Designing an antibody against a Parabacteroides DNA gyrase inhibitor

The binder covers a surface of helices, strands and loops on a DNA gyrase inhibitor from an unclassified Parabacteroides. Several tyrosines lie there, alongside histidines, leucines and acidic side chains. All structures and all gains, losses and ties described here are computed, not measured.

Target: MKSLQLNENLNLKAPKMLTLEAKQVIYLKLTGDYLTLDFHGAWNKLWQYVKDNKLFSAGIEHITIYHDDPKVTEVGKLRTDICLVLPKKAEPKGEIDVKTIERGKYAMFLYQGFYEHLGAVYGTIYAKWLPESGEKLWNYHCFEKYVNNSDNTAPEKLKTEIYVPIE

Starting antibody Fv: VH: EVQLVQSGGGLVQPGRSLRLSCTASGFTISNEYMSWVRQAPGKGLEWVGFIGTWWGRETTEYAASVKGRFTISRDDSKSIAYLQMNSLKTEDTAVYYCTRFLDGIHYWGQGTLVTVSS VL: DVVMTQSPLSLPVTPGEPASISCRSSQSLYFFPEGDKLDWYLQKPGQSPQLLIYLVSRRFSGVPDRFSGSGSGTDFTLKISRVEAEDVGVYYCMQSKNPVRLTFGPGTKVDIK

A model of the two together, with the target as the first chain:
């Protein structure tokens, strides 16, 4: 059976179910409307921290954590963590903190396409897939992982993995 | 085929109101980032405002020159974006473009002339 | 707001010769993972603007390969290797680092001598 499309307009397929091991991250907390947050400033600060502390290594992952349901949480209170997954334990410094993304089960959705459509992808997952899936949300945050970047990939070919925590 | 077809321009006196419409086809308007851009006669391009949705939450933003006077909205069932322009000034005279942003402005409406003159 | 500047503001050209337009931003336009969020638009006389190049160097569909873009951070260049009569118009750079608040350069008018 070929992969089932959840939304052909968004090139979004049915998820893979998987268990992830725990991940150590450094992160910056941002609060407010997702579309107006200073993601660029946050990424710059995190990479400067990695450089200053000589923590660069192959396989560092870029992850954004969304803590809240935007349909029910006041826009000024929406919490977002901008994270780098590091292979080594790091120490908090200034506004940069450290935590562990816990081991758990996830539905992982691979989205390929323009970043402007990610909001619709989340809408499809939570409004369409989740109610029909028979899965129950783990009381935990979702996150997205950026698989590639535009240095060698056209924007419509960018790959983003979206991890929805399930029980 | 993606199309943005505009209407609603014209001549109005200062202090009056006008609503521009932008009818979209070939895409789902509620999934998209849209902006209004204007161009005064003989001048460059000026961004006017934005409407977009992220994870079920609509966001609008406006240029300082129009904030508080202009309102961007849309009717998803009709596939129409609107620019409501209140308290118009002579410096608002311009061709107004509705646009669809997708890592660059890939699609521009044909433009609608608004002339604000006494 | 991000301020965009262009140089020159007026560029008379001879058909068949190269042309170069500079664009500068008041802050870095880099935005991970997409890259530097700098576009170029051409507005031919009497027409709506049209996308020419996005993400610094990527040509939009149907744009001839005589157009090329380069640069990074705050400094960007559009080059036309051999100007043709149909290339006449006003060229704008635009930043989209934050897609909810776009900023255009002042434009460079390219005209035939």
């Amino acid at each position: 059976m070929k992969s089932l499309q959840l939304n052909e307009n968004l090139n979004l397929k049915a998820p893979k179910m998987l268990t992830l091991e725990a991940k150590q991250v450094i992160y910056l907390k941002l609060t407010g409307d997702y579309l107006t947050l200073d993601f660029h400033g946050a990424w710059n600060k995190l990479w400067q921290y990695v450089k200053d502390n000589k923590l660069f290594s192959a396989g560092i992952e870029h992850i954004t954590i969304y803590h809240d349901d935007p349909k029910v949480t006041e826009v000024g209170k929406l919490r977002t963590d901008i994270c780098l997954v590091l292979p080594k334990k790091a120490e908090p410094k200034g506004e940069i903190d450290v935590k562990t993304i816990e081991r758990g089960k996830y539905a992982m959705f691979l989205y390929q396409g323009f970043y402007e459509h990610l909001g619709a992808v989340y809408g499809t997952i939570y409004a369409k897939w989740l109610p029909e899936s028979g899965e129950k949300l783990w009381n935990y945050h979702c996150f997205e992982k950026y698989v590639n970047n535009s240095d060698n990939t056209a924007p419509e070919k960018l790959k983003t993995e979206i991890y929805v925590p399930i029980e | 085929e993606v199309q943005l077809v505009q209407s609603g321009g014209g001549l109005v006196q200062p202090g009056r109101s006008l609503r521009l419409s932008c009818t979209a086809s070939g895409f789902t308007i509620s999934n998209e980032y849209m902006s209004w851009v204007r161009q005064a006669p003989g001048k460059g391009l000026e961004w006017v405002g934005f409407i977009g949705t992220w994870w079920g939450r609509e966001t609008t933003e406006y240029a300082a020159s129009v904030k508080g006077r202009f309102t961007i909205s849309r009717d998803d069932s009709k596939s129409i974006a609107y620019l409501q322009m209140n308290s118009l000034k002579t410096e608002d005279t311009a061709v107004y473009y509705c646009t669809r942003f997708l890592d660059g402005i890939h699609y521009w409406g044909q433009g609608t002339l608004v002339t604000v003159s006494s | 707001d991000v301020v965009m500047t262009q140089s020159p503001l007026s560029l008379p050209v001879t058909p068949g010769e190269p042309a170069s337009i500079s664009c500068r931003s008041s802050q870095s336009l880099y935005f991970f993972p997409e890259g530097d969020k700098l576009d170029w638009y051409l507005q031919k006389p009497g027409q709506s603007p049209q996308l020419l190049i996005y993400l610094v160097s990527r040509r939009f569909s149907g744009v001839p390969d005589r157009f090329s873009g380069s640069g990074s951070g705050t400094d960007f260049t559009l080059k036309i290797s051999r100007v043709e009569a149909e290339d006449v118009g006003v060229y704008y750079c635009m930043q989209s680092k934050n897609p909810v608040r776009l900023t255009f350069g002042p434009g460079t008018k390219v005209d035939i001598k």

H: and L: mark the binder's heavy and light chains, each numbered sequentially. Unprefixed residues belong to the target.

H:Trp55 in CDR-H2 lies against Tyr66, Pro70, Tyr122, Tyr126 and Cys142, while H:Asp103 in CDR-H3 touches Phe114 and Pro155 near Glu116. Does H:W55F + H:D103R send binding up, down or leave it flat?

Prediction: Far down. No reliable pose emerges, so contacts cannot explain the loss.

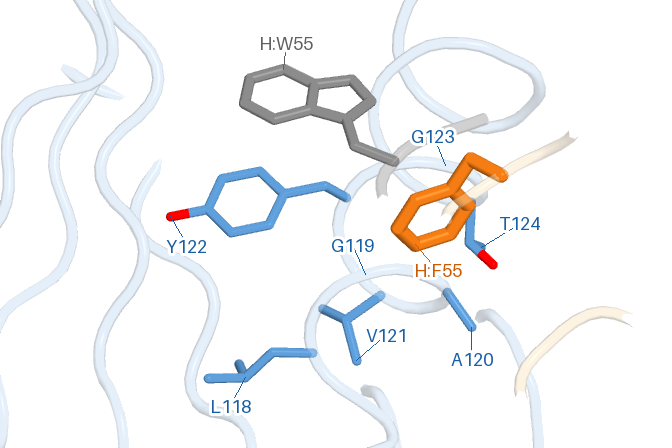
H:W55F on the earlier pose near Gly119 and Tyr122, with the old side chain gray, the new one orange and target residues blue. The close-ups each come from a single predicted structure, whose polar contacts are dashed; some don't hold up in repeat predictions, and the text doesn't count them.

L:Glu34 in CDR-L1 meets Tyr115 and Ser150, and L:Val100 in CDR-L3 touches Leu35. Is L:E34D + L:V100L good or bad for binding?

Prediction: Very bad. Although both replacements are conservative, the mutant cannot be placed with confidence, and the cause is unclear.

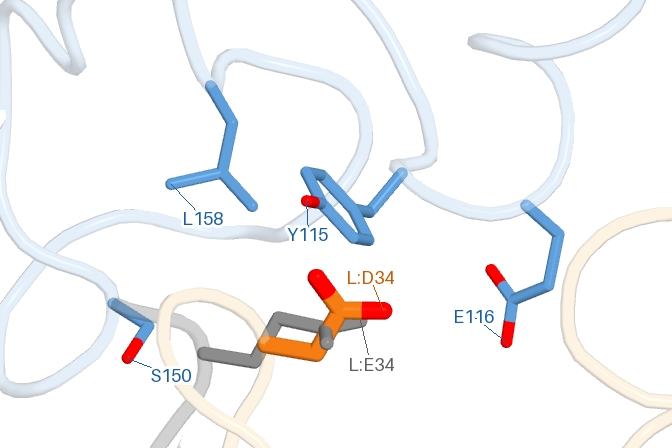
L:E34D near Tyr115, Glu116 and Ser150.

H:Glu58 in CDR-H2 has no lasting target contact, and H:Asp103 holds its negative charge near Glu116. Does H:E58V + H:D103N bind more tightly or more loosely than the running best?

Prediction: More tightly, and it becomes the running best. H:Asn103 keeps the packing and the backbone hydrogen bond to Glu116, while H:Val58 makes no steady contact. Reduced charge repulsion may help, but either replacement could be responsible.

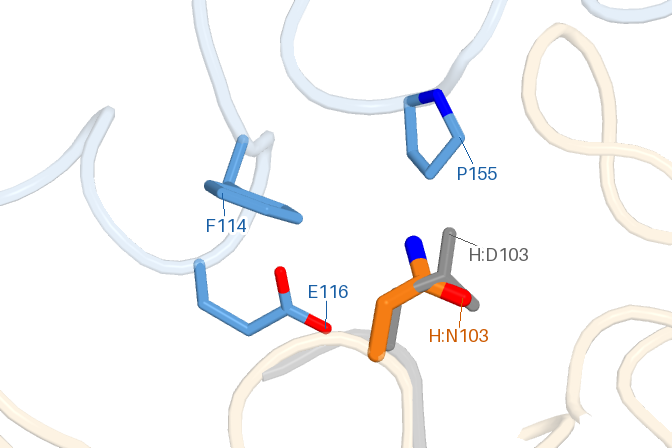
H:D103N beside Phe114, Glu116 and Pro155.

H:Tyr33 in CDR-H1 rests on Leu35 and Glu116, and the backbone of L:Gly35 in CDR-L1 hydrogen-bonds to Ser150. Does H:Y33N + L:G35H reduce affinity?

Prediction: Yes, sharply. With no dependable pose, the loss of a ring or of glycine's flexibility is only a possible explanation.

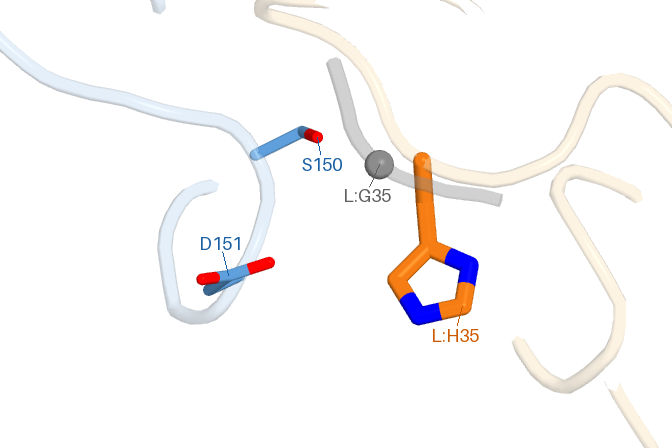
L:G35H near Ser150 and Asp151.

H:Asn31 in CDR-H1 touches Ala120, and L:Lys97 in CDR-L3 touches His40. Up, down or flat: how does H:N31D + L:K97V affect binding?

Prediction: Up, and both replacements carry forward. Each keeps its partner, and H:Tyr33 gains a hydrogen bond to the Glu116 backbone. These contacts do not show which replacement helps.

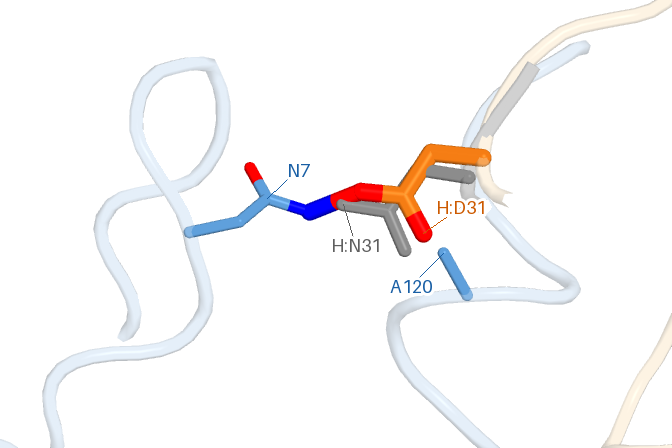
H:N31D near Asn7 and Ala120.

H:Tyr33 contacts Leu35 and Glu116, H:Trp55 sits among the target's tyrosines, and H:Leu102 in CDR-H3 touches Phe114 and His117. Good or bad for binding: H:Y33F + H:W55R + H:L102H?

Prediction: Very bad. H:Phe33 keeps its packing but not its hydrogen bond. H:Arg55 hydrogen-bonds to Tyr34 and the Asp68 backbone, and H:His102 to His117. These bonds apparently cannot replace tryptophan's contacts with Gly119, Tyr126 and Cys142.

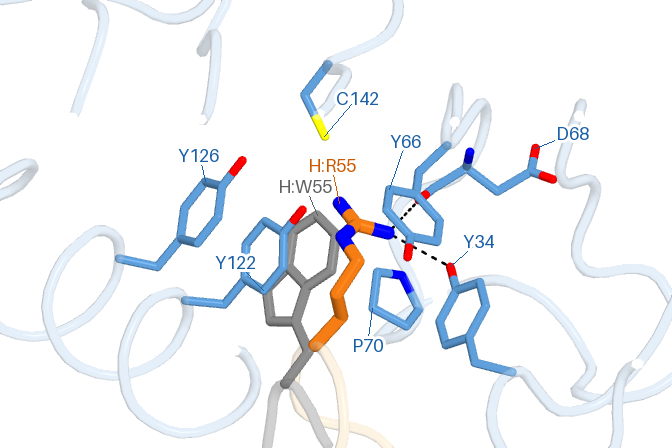
H:W55R among Tyr34, Asp68, Tyr122 and Tyr126.

Now H:Tyr33 stays, while the same tryptophan and leucine are replaced. Does H:W55R + H:L102H bind more tightly or more loosely than the running best?

Prediction: Far more loosely. The same new hydrogen bonds form, and the drop evidently does not require H:Y33F. A charged side chain may suit this aromatic pocket poorly, though H:His102 could share the blame.

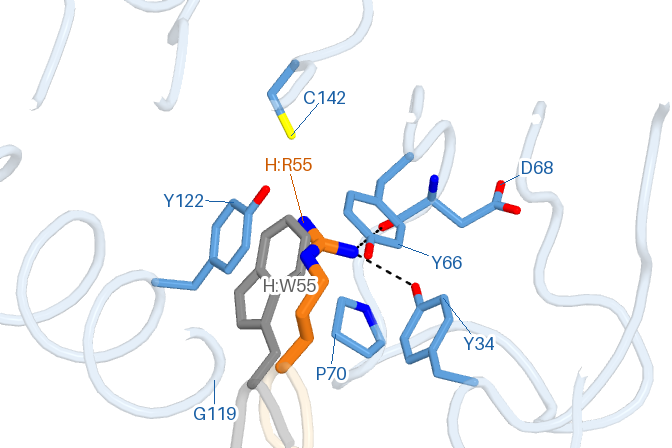
H:W55R among Tyr34, Tyr66, Asp68 and Gly119.

H:Tyr33 contacts Leu35 and Glu116. In CDR-H3, H:Phe101 also touches Glu116, while H:His106 has no stable partner. Does H:Y33F + H:F101L + H:H106Y reduce affinity?

Prediction: No, affinity seems to increase, making this the running best. H:Phe33 and H:Leu101 keep their packing, and H:Tyr106 remains unengaged. H:Trp54 gains Tyr115, Glu116 and Leu118 while losing Tyr66, perhaps because smaller neighbours let it settle differently.

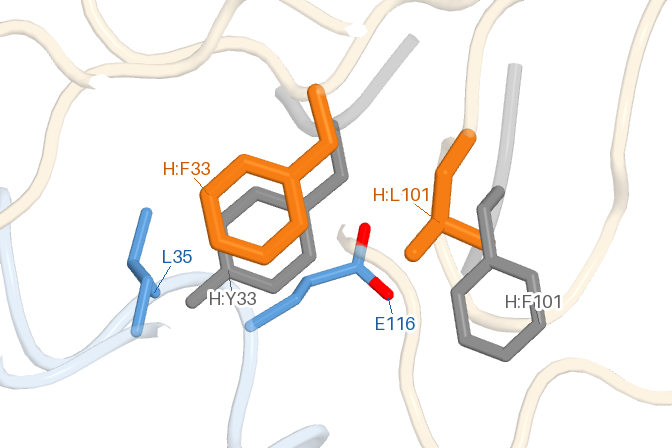
H:Y33F + H:F101L beside Leu35 and Glu116.

H:Trp54 in CDR-H2 now spans Tyr34, Leu35, Tyr115, Glu116, Leu118 and Gly119, and framework residue L:Leu55 touches Phe114. Is binding up, down or flat with H:W54H + L:L55S?

Prediction: Down. H:His54 retains only Tyr34, Leu35 and Gly119, and L:Ser55 loses contact. The smaller, more polar side chains probably cover too little surface.

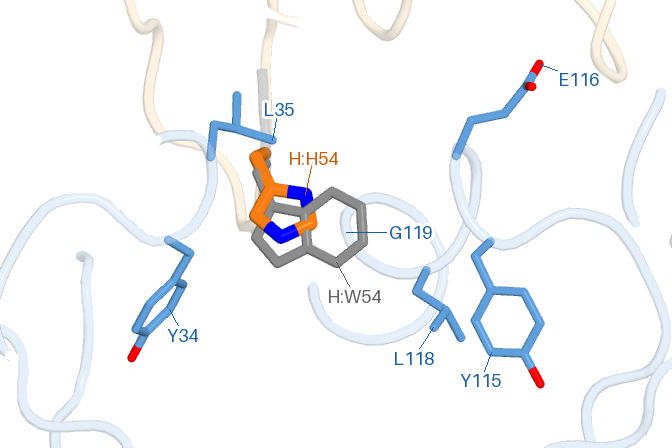
H:W54H among Tyr34, Leu35, Tyr115 and Leu118.

H:Trp55 reaches Tyr126 and Cys142 and shares a backbone hydrogen bond with Gly119, while H:Leu101 touches Glu116. Is H:W55F + H:L101K good or bad for binding?

Prediction: Bad. H:Phe55 stays in the pocket but loses that reach and that bond. H:Lys101 forms a salt bridge with Glu116, which may not repay the smaller ring or the cost of shedding water.

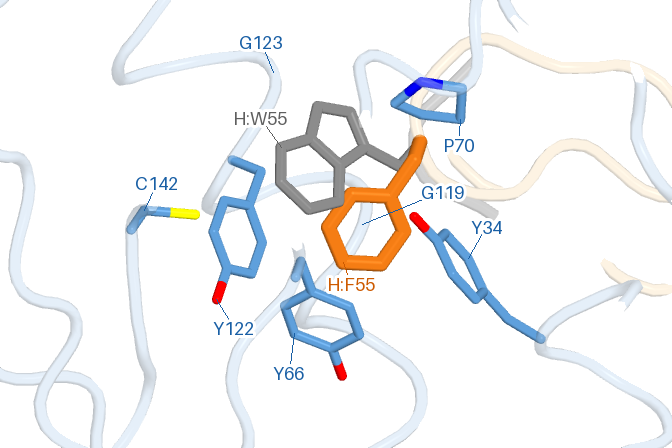
H:W55F among Tyr66, Pro70, Gly119 and Tyr122.

H:Trp55 fills the tyrosine pocket, and framework residue L:Arg58 forms a salt bridge with Glu156. Does H:W55Y + L:R58M bind more tightly or more loosely than the running best?

Prediction: More loosely. H:Tyr55 touches Pro70, Tyr122, Gly123 and Tyr126 but misses Tyr34, Tyr66 and Cys142, and L:Met58 disengages. Either loss could matter.

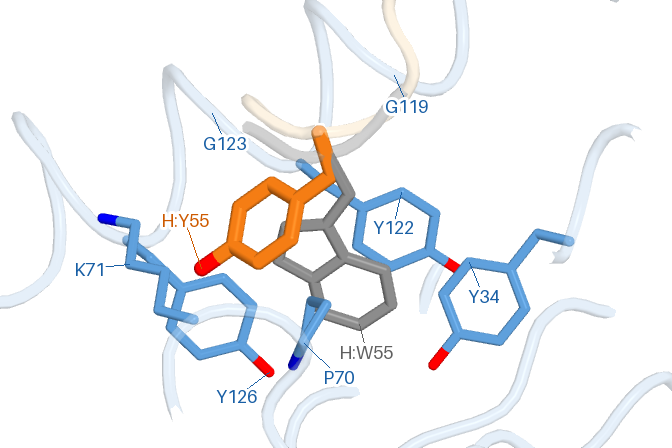
H:W55Y among Pro70, Tyr122, Gly123 and Tyr126.

H:Trp54 covers the patch around Leu35 and Tyr115, and L:Tyr30 in CDR-L1 hydrogen-bonds to His40 and Ser150. Does H:W54Q + L:Y30S reduce affinity?

Prediction: Yes, affinity seems to decrease. H:Gln54 only grazes Tyr34 and Leu35, and L:Ser30 hardly reaches His40. H:Trp55 loses Tyr126 and Cys142, as in the H:W54H mutant, suggesting that one tryptophan helps seat the other.

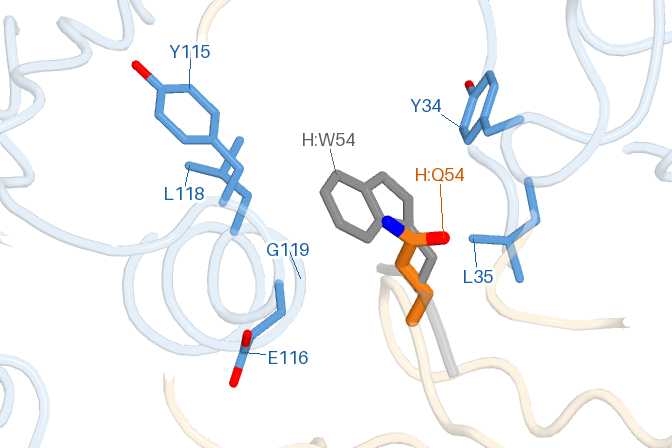
H:W54Q near Tyr34, Leu35 and Tyr115.

H:Gly104 in CDR-H3 hydrogen-bonds through its backbone to Glu116, and L:Tyr30 links His40 and Ser150. Up, down or flat: what does H:G104R + L:Y30T do to binding?

Prediction: Down. H:Arg104 keeps the bond and adds contact with Phe114, while L:Thr30 holds His40 but not Ser150. That loss, or hydrogen bonds lost in CDR-H2, may explain the decline.

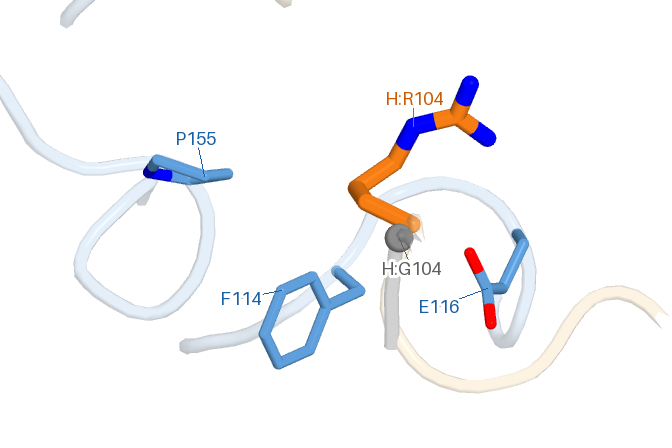
H:G104R beside Phe114, Glu116 and Pro155.

H:Asn103 rests on Phe114 and hydrogen-bonds to Glu116 and His117, while L:Ser28 in CDR-L1 just brushes His40. Good or bad for binding: H:N103M + L:S28Y?

Prediction: Bad. The pose shifts, and H:Met103 lies against Phe114, Glu116 and Pro155 without those bonds. L:Tyr28 still only brushes His40. Nonpolar packing may be a poor substitute for the polar contacts.

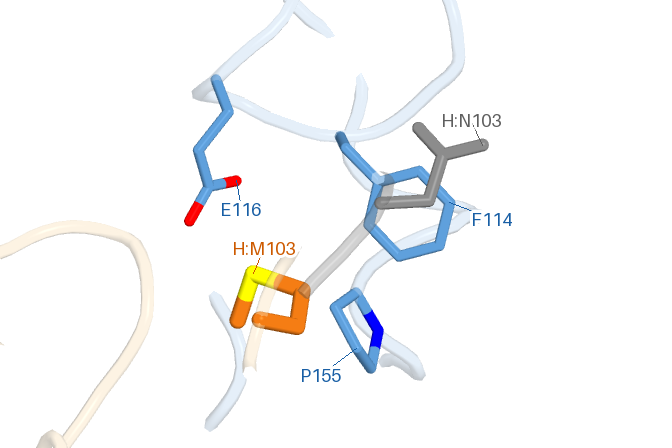
H:N103M near Phe114, Glu116 and Pro155, with the old binder laid onto the new pose.

H:Asn103 bonds to Glu116 and His117. L:Pro33 in CDR-L1 touches Tyr146 and Asn149 and shares a backbone hydrogen bond with Ser150. Does H:N103W + L:P33Q bind more tightly or more loosely than the running best?

Prediction: Far more loosely. H:Trp103 adds Leu10 and Tyr111, and L:Gln33 hydrogen-bonds to Tyr115. However, proline's bond to Ser150 is gone and L:Glu34 approaches the like-charged Glu116, so a rearranged loop may outweigh the gains.

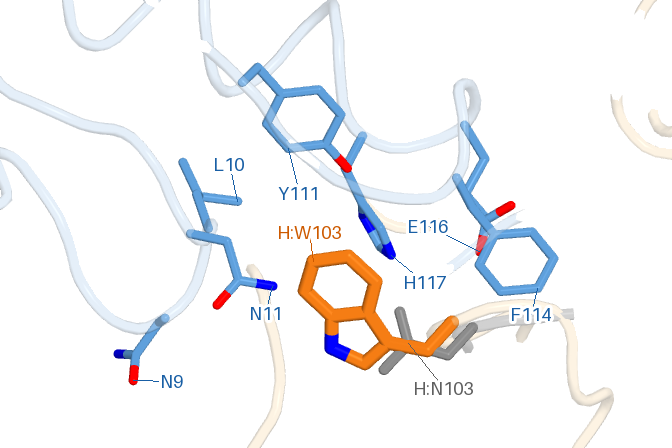
H:N103W among Leu10, Tyr111, Phe114 and His117.

H:Phe33 covers Leu35 and Glu116, and L:Pro33 meets Tyr146, Asn149 and Ser150. Does H:F33M + L:P33R reduce affinity?

Prediction: Yes, it seems to. H:Met33 scarcely reaches its partners, and L:Arg33 hydrogen-bonds to Tyr115 and Asn148 instead of Ser150. The flat ring and rigid proline probably fit better.

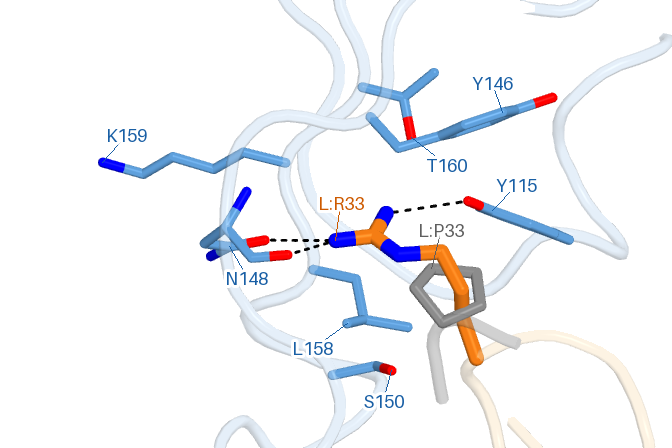
L:P33R among Tyr115, Tyr146, Asn148 and Ser150.

H:Asp31 touches Ala120, and H:Asn103 contacts Phe114, Glu116 and His117. Is binding up, down or flat with H:D31N + H:N103D, which restores two starting residues?

Prediction: About flat, so the running best stays. H:Asn31 loses steady contact, and H:Asp103 keeps its bonds despite the charge on Glu116. Unless the two effects cancel, the earlier gains may owe more to H:E58V and L:K97V.

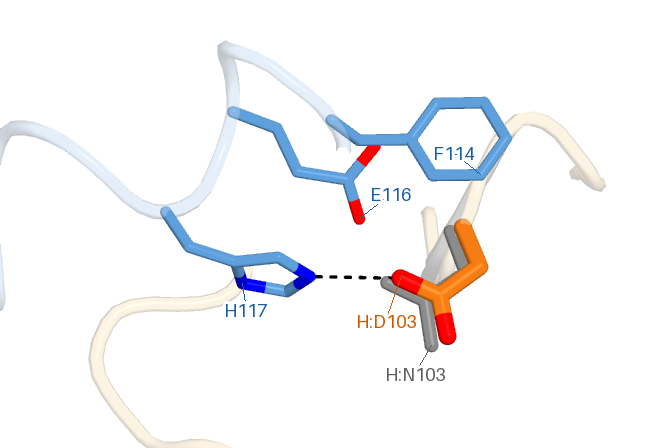
H:N103D beside Phe114, Glu116 and His117.

The overall best carries H:N31D + H:Y33F + H:E58V + H:F101L + H:D103N + H:H106Y + L:K97V. It has a confidently modelled interface and is predicted to bind far better than the start.

Final design: VH: EVQLVQSGGGLVQPGRSLRLSCTASGFTISDEFMSWVRQAPGKGLEWVGFIGTWWGRVTTEYAASVKGRFTISRDDSKSIAYLQMNSLKTEDTAVYYCTRLLNGIYYWGQGTLVTVSS VL: DVVMTQSPLSLPVTPGEPASISCRSSQSLYFFPEGDKLDWYLQKPGQSPQLLIYLVSRRFSGVPDRFSGSGSGTDFTLKISRVEAEDVGVYYCMQSVNPVRLTFGPGTKVDIK

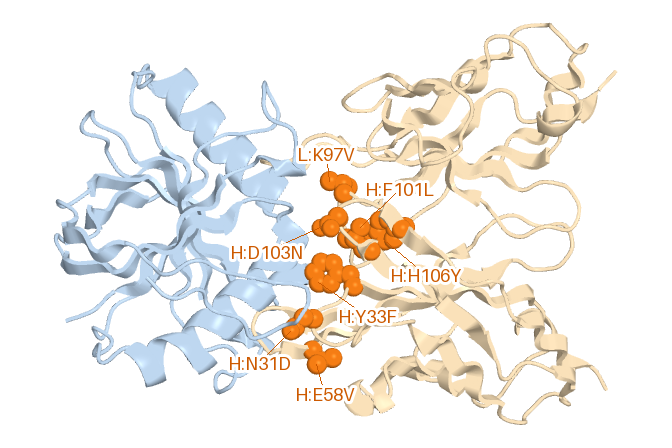
The final complex, with the target pale blue, the binder pale orange and side chains that differ from the start as orange spheres.

No replacement is tested alone, so the preferences at each position are inferences. The predictions favor two large aromatic anchors: H:Trp54 across Leu35 and Tyr115, and H:Trp55 among Tyr66, Tyr122, Tyr126 and Cys142. Around Glu116 they favor a ring at H:33, leucine at H:101, asparagine or aspartate at H:103, and glycine at H:104. On the light chain they favor L:Tyr30 and L:Pro33 bonding to Ser150, L:Leu55 against Phe114, and L:Arg58 paired with Glu156. Valines at H:58 and L:97 accompany predicted gains that contacts leave unexplained.

The predictions disfavor shrinking either tryptophan, adding bulk at H:103 or replacing L:Pro33, even when the mutant gains new hydrogen bonds or a salt bridge.